# Design review of a nanobody against a bacterial DtxR-type domain

The surface this nanobody covers is mostly helical, with nonpolar side chains lying among charged and polar ones. It belongs to a bacterial HTH dtxR-type domain-containing protein, and the sequence shown may be just one domain of it. Nothing here comes from a binding experiment: every structure and every effect is a computed prediction.

Target: MPQKKQRSALGSSATVEDYLERILELINVKGYARVVDIAAALKISQASVTNMVQRLDGEGLLKYEKYRGLVLTTAGETLAMSACETVTR

Starting nanobody: QVKLQQSGGGLVQPGGSLRLSCAASESIRLFLAMGWYRQAPGNQRELVATILAGDKIEYADSVKGRFTISRDNAKNTVYLQMNNLEPGDTAVYYCNLKRLNSDGSSEDYWGQGTQVTVSS

Folding the sequences together gives this model.
Amino acid sequence: MPQKKQRSALGSSATVEDYLERILELINVKGYARVVDIAAALKISQASVTNMVQRLDGEGLLKYEKYRGLVLTTAGETLAMSACETVTR
Amino acid sequence: QVKLQQSGGGLVQPGGSLRLSCAASESIRLFLAMGWYRQAPGNQRELVATILAGDKIEYADSVKGRFTISRDNAKNTVYLQMNNLEPGDTAVYYCNLKRLNSDGSSEDYWGQGTQVTVSS
Repeated sequence: MPQKKQRSALGSSATVEDYLERILELINVKGYARVVDIAAALKISQASVTNMVQRLDGEGLLKYEKYRGLVLTTAGETLAMSACETVTR
Repeated sequence: QVKLQQSGGGLVQPGGSLRLSCAASESIRLFLAMGWYRQAPGNQRELVATILAGDKIEYADSVKGRFTISRDNAKNTVYLQMNNLEPGDTAVYYCNLKRLNSDGSSEDYWGQGTQVTVSS
């Protein structure tokens, strides 16, 4: 029983901070982030990742690079660094 | 959900200075835009100054060089320092925060407004 706690910890409950932090990590290692890698890192569905990525793209925080996947804009990188600082603090 | 509490304002002579403050009830580290608007009687509300995600700052042409927007994340507060005030700056000033929510959506919050009157 309480399946809600588990879903909150694993499913679509991943916060925007969690996304930004993992995207920044992937970009630091590979130069880009792919939906499949983000989904694996956060242990959530690719559909959930796609939904969040679309929201962040709509806000100008990231964009698709035709060949590889996702990169952060200047605004997105700034917020991702702030999110990492929030987790540390 | 987020509450914005404004302070500062009041009556000041031309050439004087005021500092407006806007304190948020929650963290302002993840924002898309935060800043100040003003509305004078008979006019539409207009942007005065804003800090955008990525730390780009924009000012209305009429206030460039006289007004400075800043923030203090530790106090969850944004400030507008207004120098060399002119009668044309008389208005109600509103702070605004466009926050990025934990689910990736965004939401606008507005302060209650504060009157600034520049009068000789």

Residues are numbered sequentially along each chain, not by an antibody scheme. At the outset, the binder's CDR1 lies against target Glu17, Glu59, Leu61 and Leu79, its CDR2 against Ala75 and Leu79, and its CDR3 against Thr15, Val16, Arg55 and Glu59. Each step makes one change to the template, meaning the best design so far, and is judged against it.

Step 1. The change p.Arg29Lys falls in CDR1, where the arginine only grazes target Leu79, Ser82 and Thr86. If you make it in this binder, predicted binding stays about where it was. The lysine forms a hydrogen bond to Thr86. Both side chains are long, flexible and positively charged, which probably lets one stand in for the other. The template keeps Arg29.

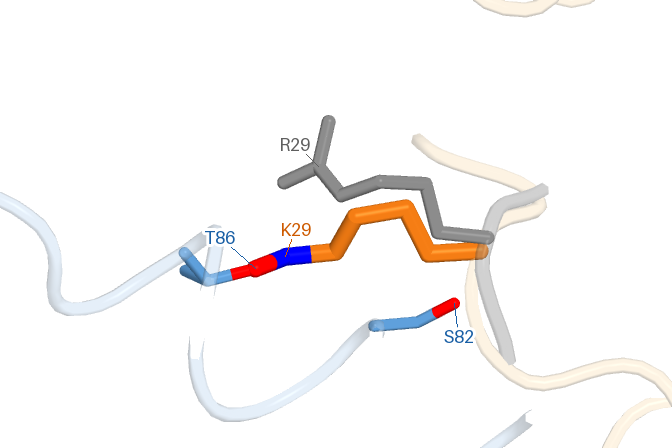
Close-up of p.Arg29Lys with target Ser82 and Thr86, showing the old side chain in gray, the new one in orange and target residues in blue. Throughout, dashed lines are the polar contacts of just the one model drawn; the text follows the consensus of the predictions, so the two can differ.

Step 2. In CDR3, p.Ser102Arg replaces a serine that rests on target Thr15 and makes a backbone-to-backbone hydrogen bond with Val16. When it is introduced, the predicted complex is far weaker. The variant cannot be placed on the target with confidence. A bond between backbones requires the chains to approach closely, and arginine is probably too large to allow that. Ser102 stays.

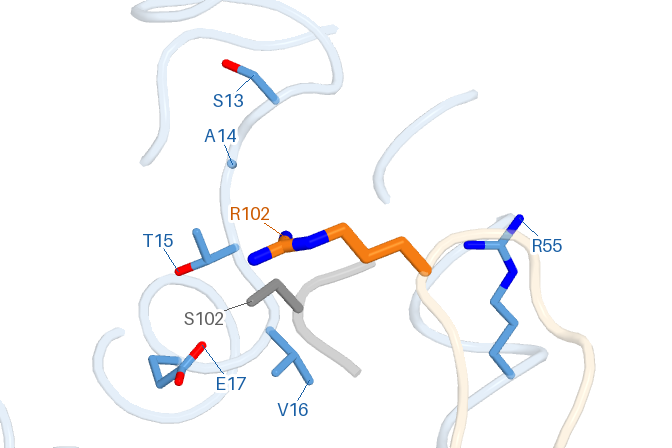
The p.Ser102Arg variant laid onto the template's pose, with target residues including Thr15, Val16, Glu17 and Arg55.

Step 3. The change p.Ala53Val alters a CDR2 residue that sits against target Ala75 and Leu79. The computed verdict on this variant is strongly detrimental. No reliable binding mode emerges. Valine is nonpolar like alanine, so the likely problem is shape: its branched side chain may hold CDR2 away from the target helix. The alanine is retained.

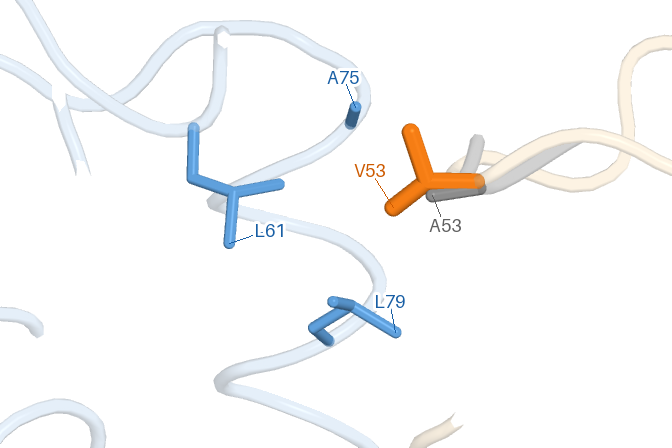
The p.Ala53Val variant laid onto the template's pose, with target Leu61, Ala75 and Leu79.

Step 4. With p.Ser106Ile, the residue replaced is a CDR3 serine that hydrogen-bonds to target Glu59. Relative to the template, predicted binding deteriorates sharply. The position of the binder becomes uncertain. A bulky, branched hydrocarbon may crowd the glutamate's carboxylate or restrict how the loop can bend beside it. The change is dropped.

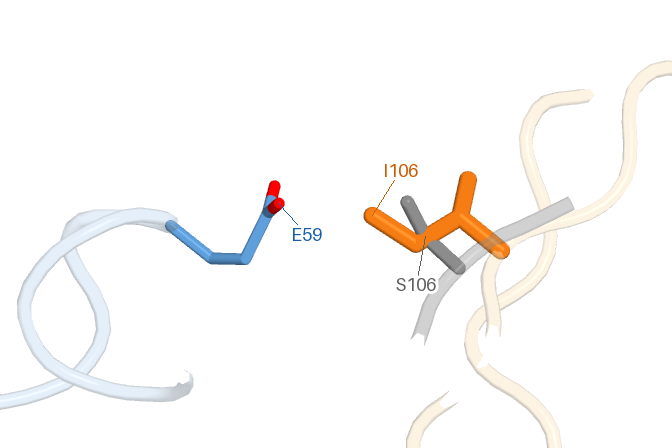
Close-up of p.Ser106Ile with target Glu59.

Step 5. The change p.Arg29Asn acts on the CDR1 arginine that lightly touches target Leu79, Ser82 and Thr86. This variant is predicted to be a much weaker binder than the template. It has no dependable pose. Such light contacts hardly explain the loss, but asparagine lacks the reach and positive charge that arginine and lysine share, and either could matter. Arg29 remains.

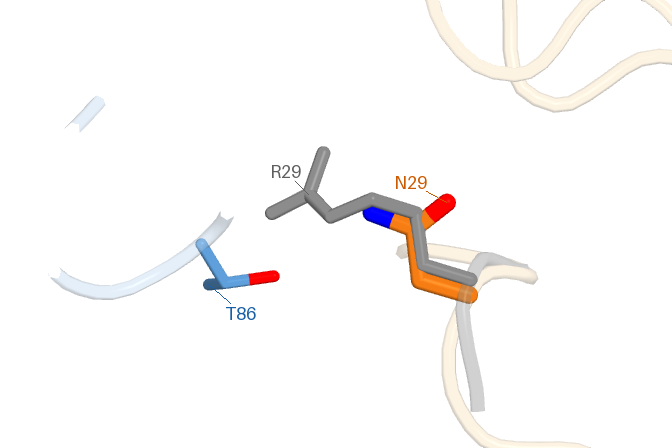
The p.Arg29Asn variant laid onto the template's pose, with target Thr86.

Step 6. The change p.Ser102Thr adds a methyl group to the CDR3 serine lying against target Thr15 and bonded to the backbone of Val16. Applied to the template, it strongly disfavors predicted binding. No convincing complex is modelled. Threonine keeps the hydroxyl, so that group alone is not enough; the extra branch probably obstructs the close approach or shifts the loop's backbone. The template is unchanged.

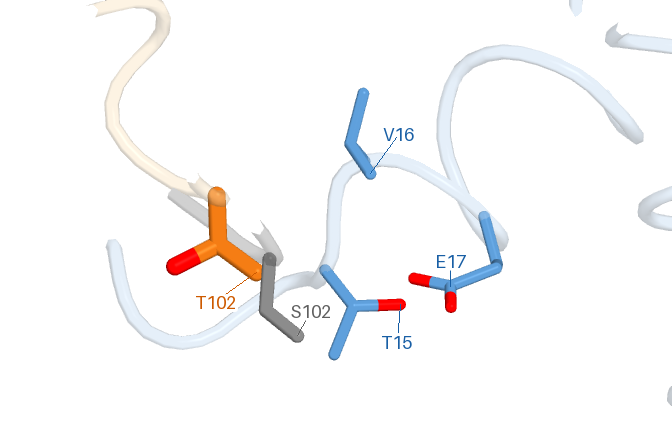
The p.Ser102Thr variant laid onto the template's pose, with target Thr15, Val16 and Glu17.

Step 7. In CDR1, p.Leu30Tyr replaces a leucine that leans on target Glu17 and Leu79. If you make this change, predicted binding goes down. The tyrosine still meets Glu17 but contacts Ala83 in place of Leu79. Its long, flat ring seems to settle farther along the helix, giving up a well-matched contact between two leucines. Leu30 is kept.

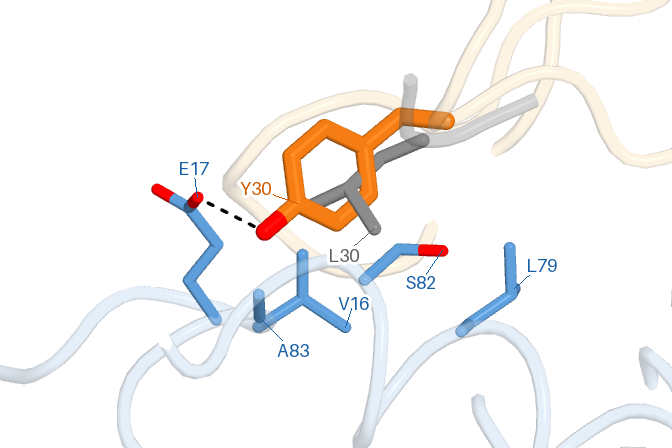
Close-up of p.Leu30Tyr with target Val16, Glu17, Leu79, Ser82 and Ala83.

Step 8. The change p.Ser105Leu concerns a CDR3 serine that just brushes target Arg55. When it is introduced, the modelled complex is much weaker. The binder finds no well-defined placement. The serine's faint contact does not account for this, though a small polar residue may help CDR3 keep the shape its neighbours need. The serine stays.

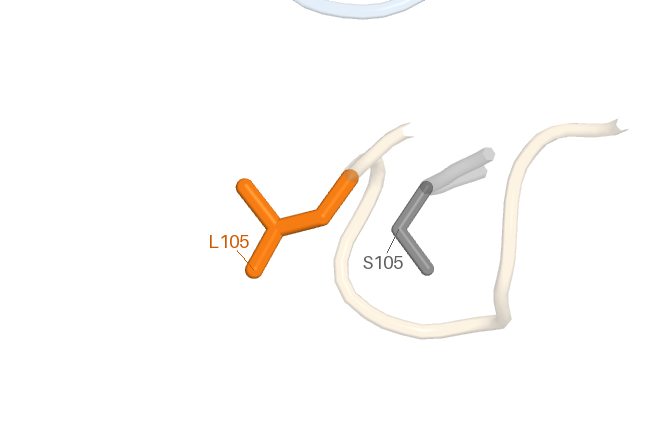
The p.Ser105Leu variant laid onto the template's pose, with no target residue near enough to be drawn.

Step 9. The change p.Arg29Asp reverses the charge of the CDR1 residue skimming target Leu79, Ser82 and Thr86. The predicted verdict is severely detrimental. No trustworthy pose results. Aspartate could be repelled by target Glu17, which lies against the neighbouring binder Leu30. Neutral asparagine also fares badly, however, so losing the long, positive side chain may be explanation enough. The template keeps its arginine.

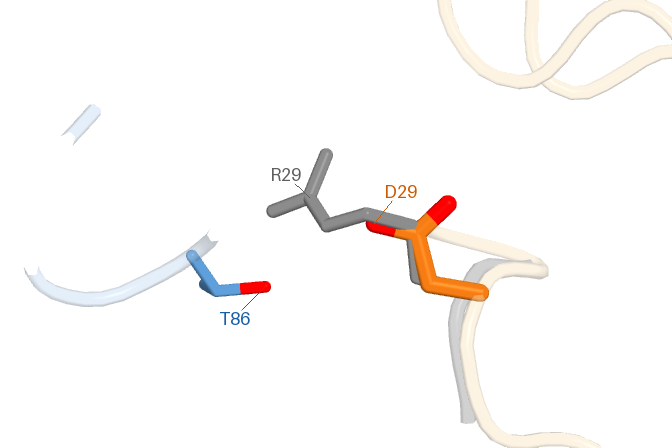
The p.Arg29Asp variant laid onto the template's pose, with target Thr86.

Step 10. With p.Leu32His, the CDR1 leucine nestled against target Glu59 and Leu61 gives way to an imidazole ring. Compared with the template, computed binding deteriorates greatly. The model cannot settle on a bound arrangement. Although histidine could in principle bond to a glutamate, this position probably needs an aliphatic surface to cover Leu61, which a flat polar ring supplies poorly. Leu32 remains.

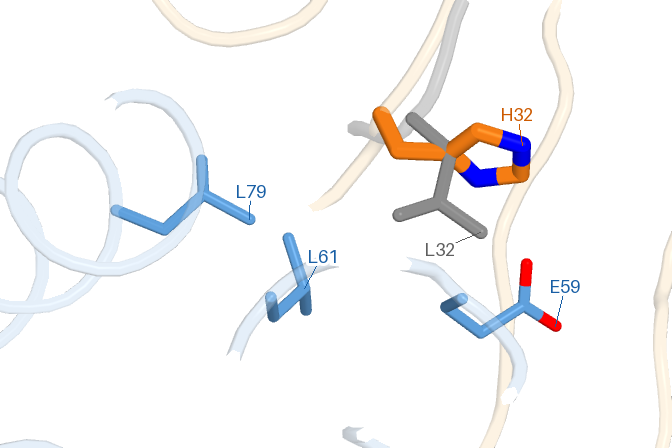
The p.Leu32His variant laid onto the template's pose, with target Glu59, Leu61 and Leu79.

Step 11. In CDR2, p.Asp55Asn neutralizes an aspartate in glancing contact with target Thr78. This variant is predicted to bind about as well as the template. The asparagine touches Thr78 just as lightly. The position appears to be at the rim of the interface, where the negative charge contributes little. The change is not carried forward.

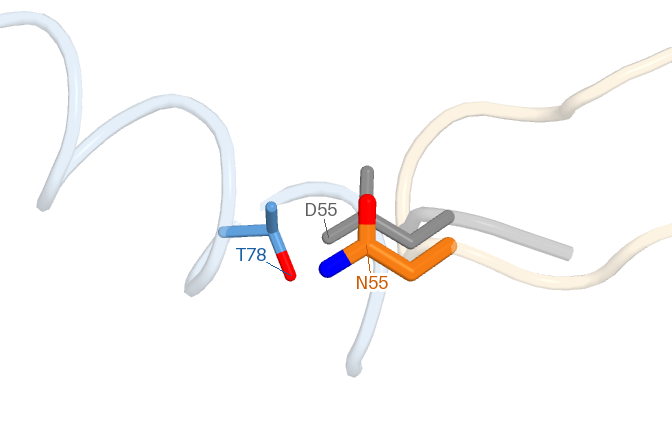
Close-up of p.Asp55Asn with target Thr78.

Step 12. The change p.Arg29Gly removes the CDR1 side chain that grazes target Leu79, Ser82 and Thr86. Applied to the template, it heavily disfavors computed binding. The variant cannot be docked with any certainty. Glycine may loosen the loop, but the simplest reading across lysine, asparagine, aspartate and glycine is that this position needs length and positive charge. Arg29 is retained.

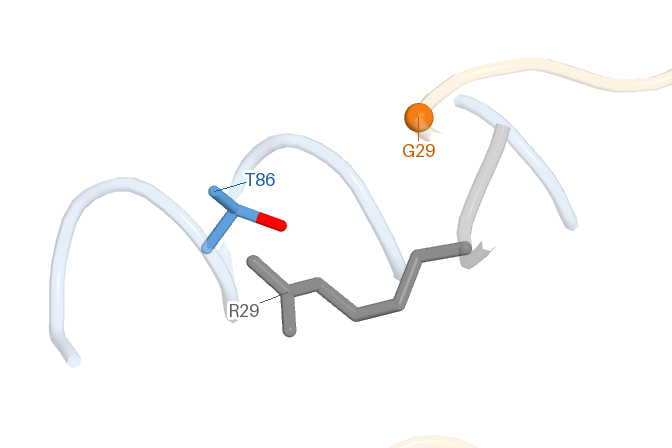
The p.Arg29Gly variant laid onto the template's pose, with target Thr86.

Step 13. In CDR3, p.Lys98Arg replaces a lysine that forms a salt bridge with target Glu59. If you make this change, predicted binding goes up. Yet the arginine holds no consistent contact with the target in this variant, so the contacts leave the gain unexplained. It does preserve a positive charge near Glu59, and its broader guanidinium group might help support the loop. The variant becomes the template.

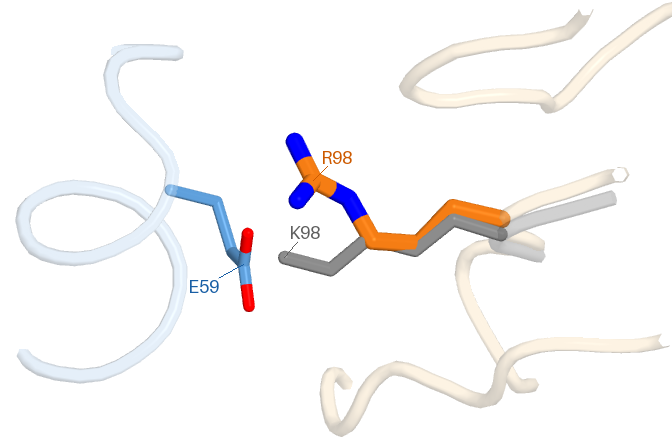
Close-up of p.Lys98Arg with target Glu59.

Step 14. The change p.Leu32Ile rearranges the branching of the CDR1 side chain that lies on target Glu59 and Leu61. When it is introduced, the predicted complex is essentially no different. Isoleucine meets the same target residues. Set beside the histidine result, this suggests that aliphatic character matters here more than exact shape. The template keeps Leu32.

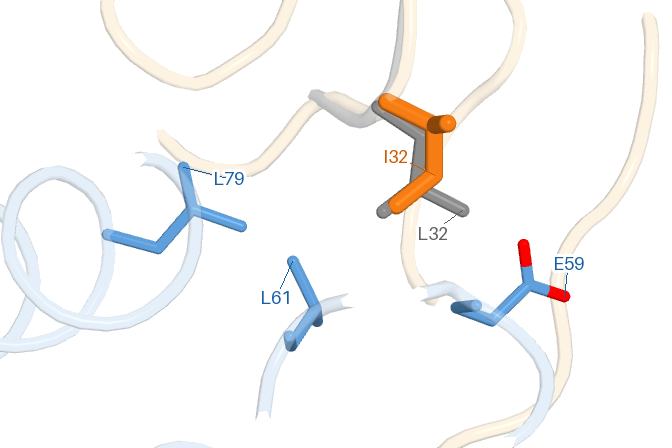
Close-up of p.Leu32Ile with target Glu59, Leu61 and Leu79.

Step 15. The change p.Ser106Gly strips the side chain from the CDR3 serine hydrogen-bonded to target Glu59. The computed verdict is beneficial. Glycine bonds to Glu59 through its backbone, while binder Leu100 gains a contact with target Leu61 and binder Ser102 loses its packing against Thr15. A small, flexible residue probably lets the loop settle closer to the glutamate, which would also fit the poor showing of isoleucine. Gly106 joins Arg98 in the template.

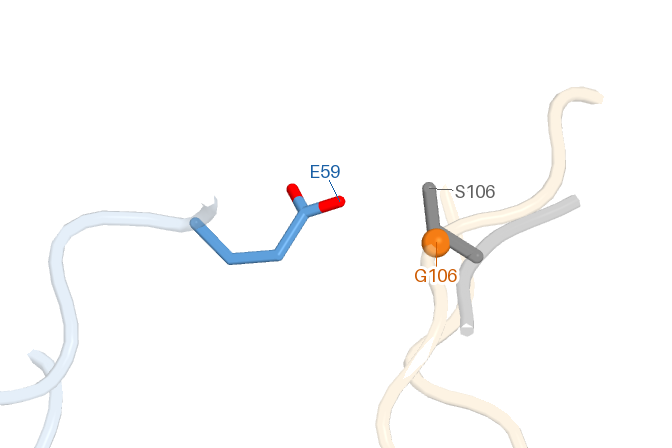
Close-up of p.Ser106Gly with target Glu59.

Step 16. In CDR3, p.Asp103Val replaces an aspartate whose backbone hydrogen-bonds to target Arg55. Relative to the template, predicted binding deteriorates. The backbone bond survives, and binder Leu100 picks up target Leu79 as binder Ala53 loses it. Valine may forfeit a general attraction to the positive Arg55, or tilt the binder enough to loosen CDR2. Asp103 stays.

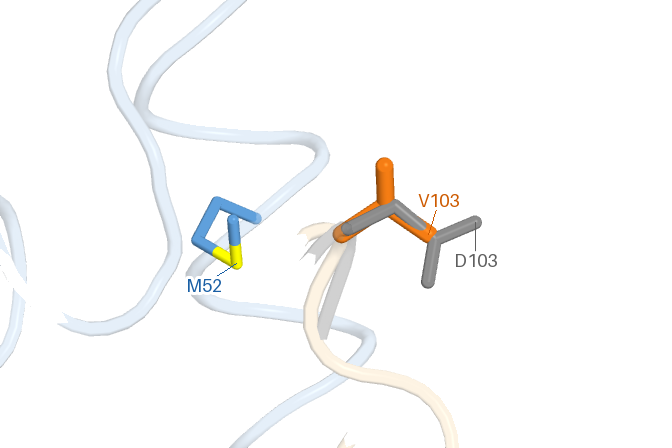
Close-up of p.Asp103Val with target Met52.

Step 17. The change p.Ser102Ile acts on the CDR3 serine whose backbone still pairs with that of target Val16. This variant is expected to be a far weaker binder than the template. No credible pose is found. Arginine, threonine and isoleucine differ in polarity but all exceed serine in size, so lack of room is the likeliest common cause. Ser102 is kept.

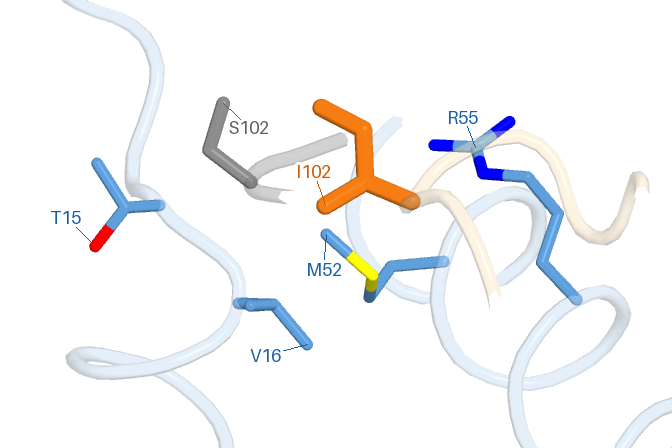
The p.Ser102Ile variant laid onto the template's pose, with target Thr15, Val16, Met52 and Arg55.

Step 18. In CDR1, p.Phe31Trp enlarges an aromatic residue that has only marginal contact with target Leu79. Applied to the template, it favors predicted binding. The tryptophan is no more engaged with Leu79, but binder Leu100 now packs against both Leu56 and Leu79 of the target. The benefit is probably indirect, with the larger ring perhaps bracing CDR3 so that Leu100 seats more fully. The change is carried forward.

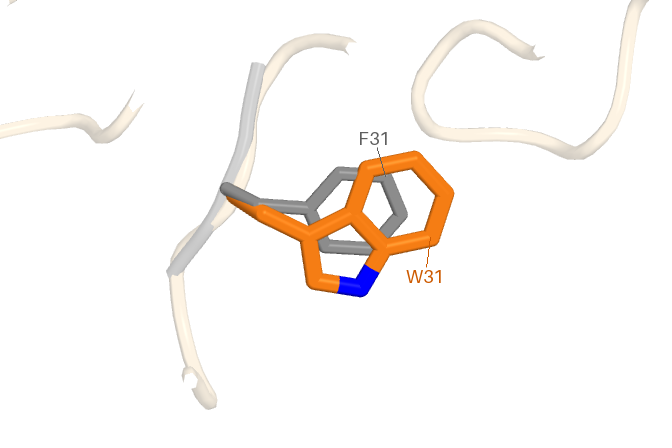
Close-up of p.Phe31Trp, with no target residue near enough to be drawn.

The best design overall combines p.Phe31Trp, p.Lys98Arg and p.Ser106Gly. It is predicted to bind far better than the starting nanobody, and its interface is modelled with confidence.

Final nanobody: QVKLQQSGGGLVQPGGSLRLSCAASESIRLWLAMGWYRQAPGNQRELVATILAGDKIEYADSVKGRFTISRDNAKNTVYLQMNNLEPGDTAVYYCNLRRLNSDGSGEDYWGQGTQVTVSS

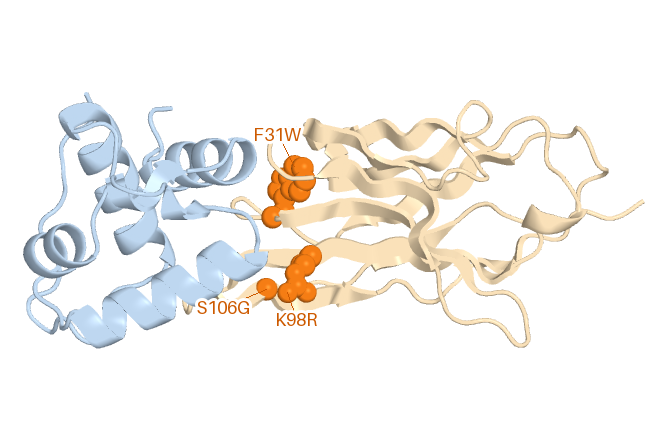
The whole final complex, with the target in pale blue, the binder in pale orange and the side chains that differ from the start as orange spheres.

The predictions favor a binder that covers this target's nonpolar patch with aliphatic side chains. In the final model, binder Leu100 contacts target Val16, Leu56, Leu61 and Leu79, although it was never itself varied. Binder Leu30 lies on Glu17, Leu79, Ser82 and Ala83, and is preferred to tyrosine. Position 32 accepts leucine or isoleucine against Glu59 and Leu61, while histidine is best avoided. Tryptophan is preferred to phenylalanine at binder position 31, apparently in a supporting role.

Around that patch, the predictions favor positive charges facing the target's glutamates. In the final model, binder Arg29 forms a salt bridge with Glu17 and a hydrogen bond to the backbone of Ser82. Lysine is tolerated there, but short neutral or acidic residues are not. Binder Arg98 forms a salt bridge with Glu59, a contact it did not hold steadily when first introduced.

Where the chains come close, the predictions favor small residues: binder Ala53 against target Ala75, and Ser102 and Gly106 with their backbones bonded to Val16 and Glu59 respectively. Binder Asp103, whose backbone bonds to Arg55, is preferred to valine, while binder position 55 takes aspartate or asparagine alike. The main thing to avoid is added bulk at binder positions 53, 102, 105 and 106, where every larger residue tried brings a steep loss of predicted binding.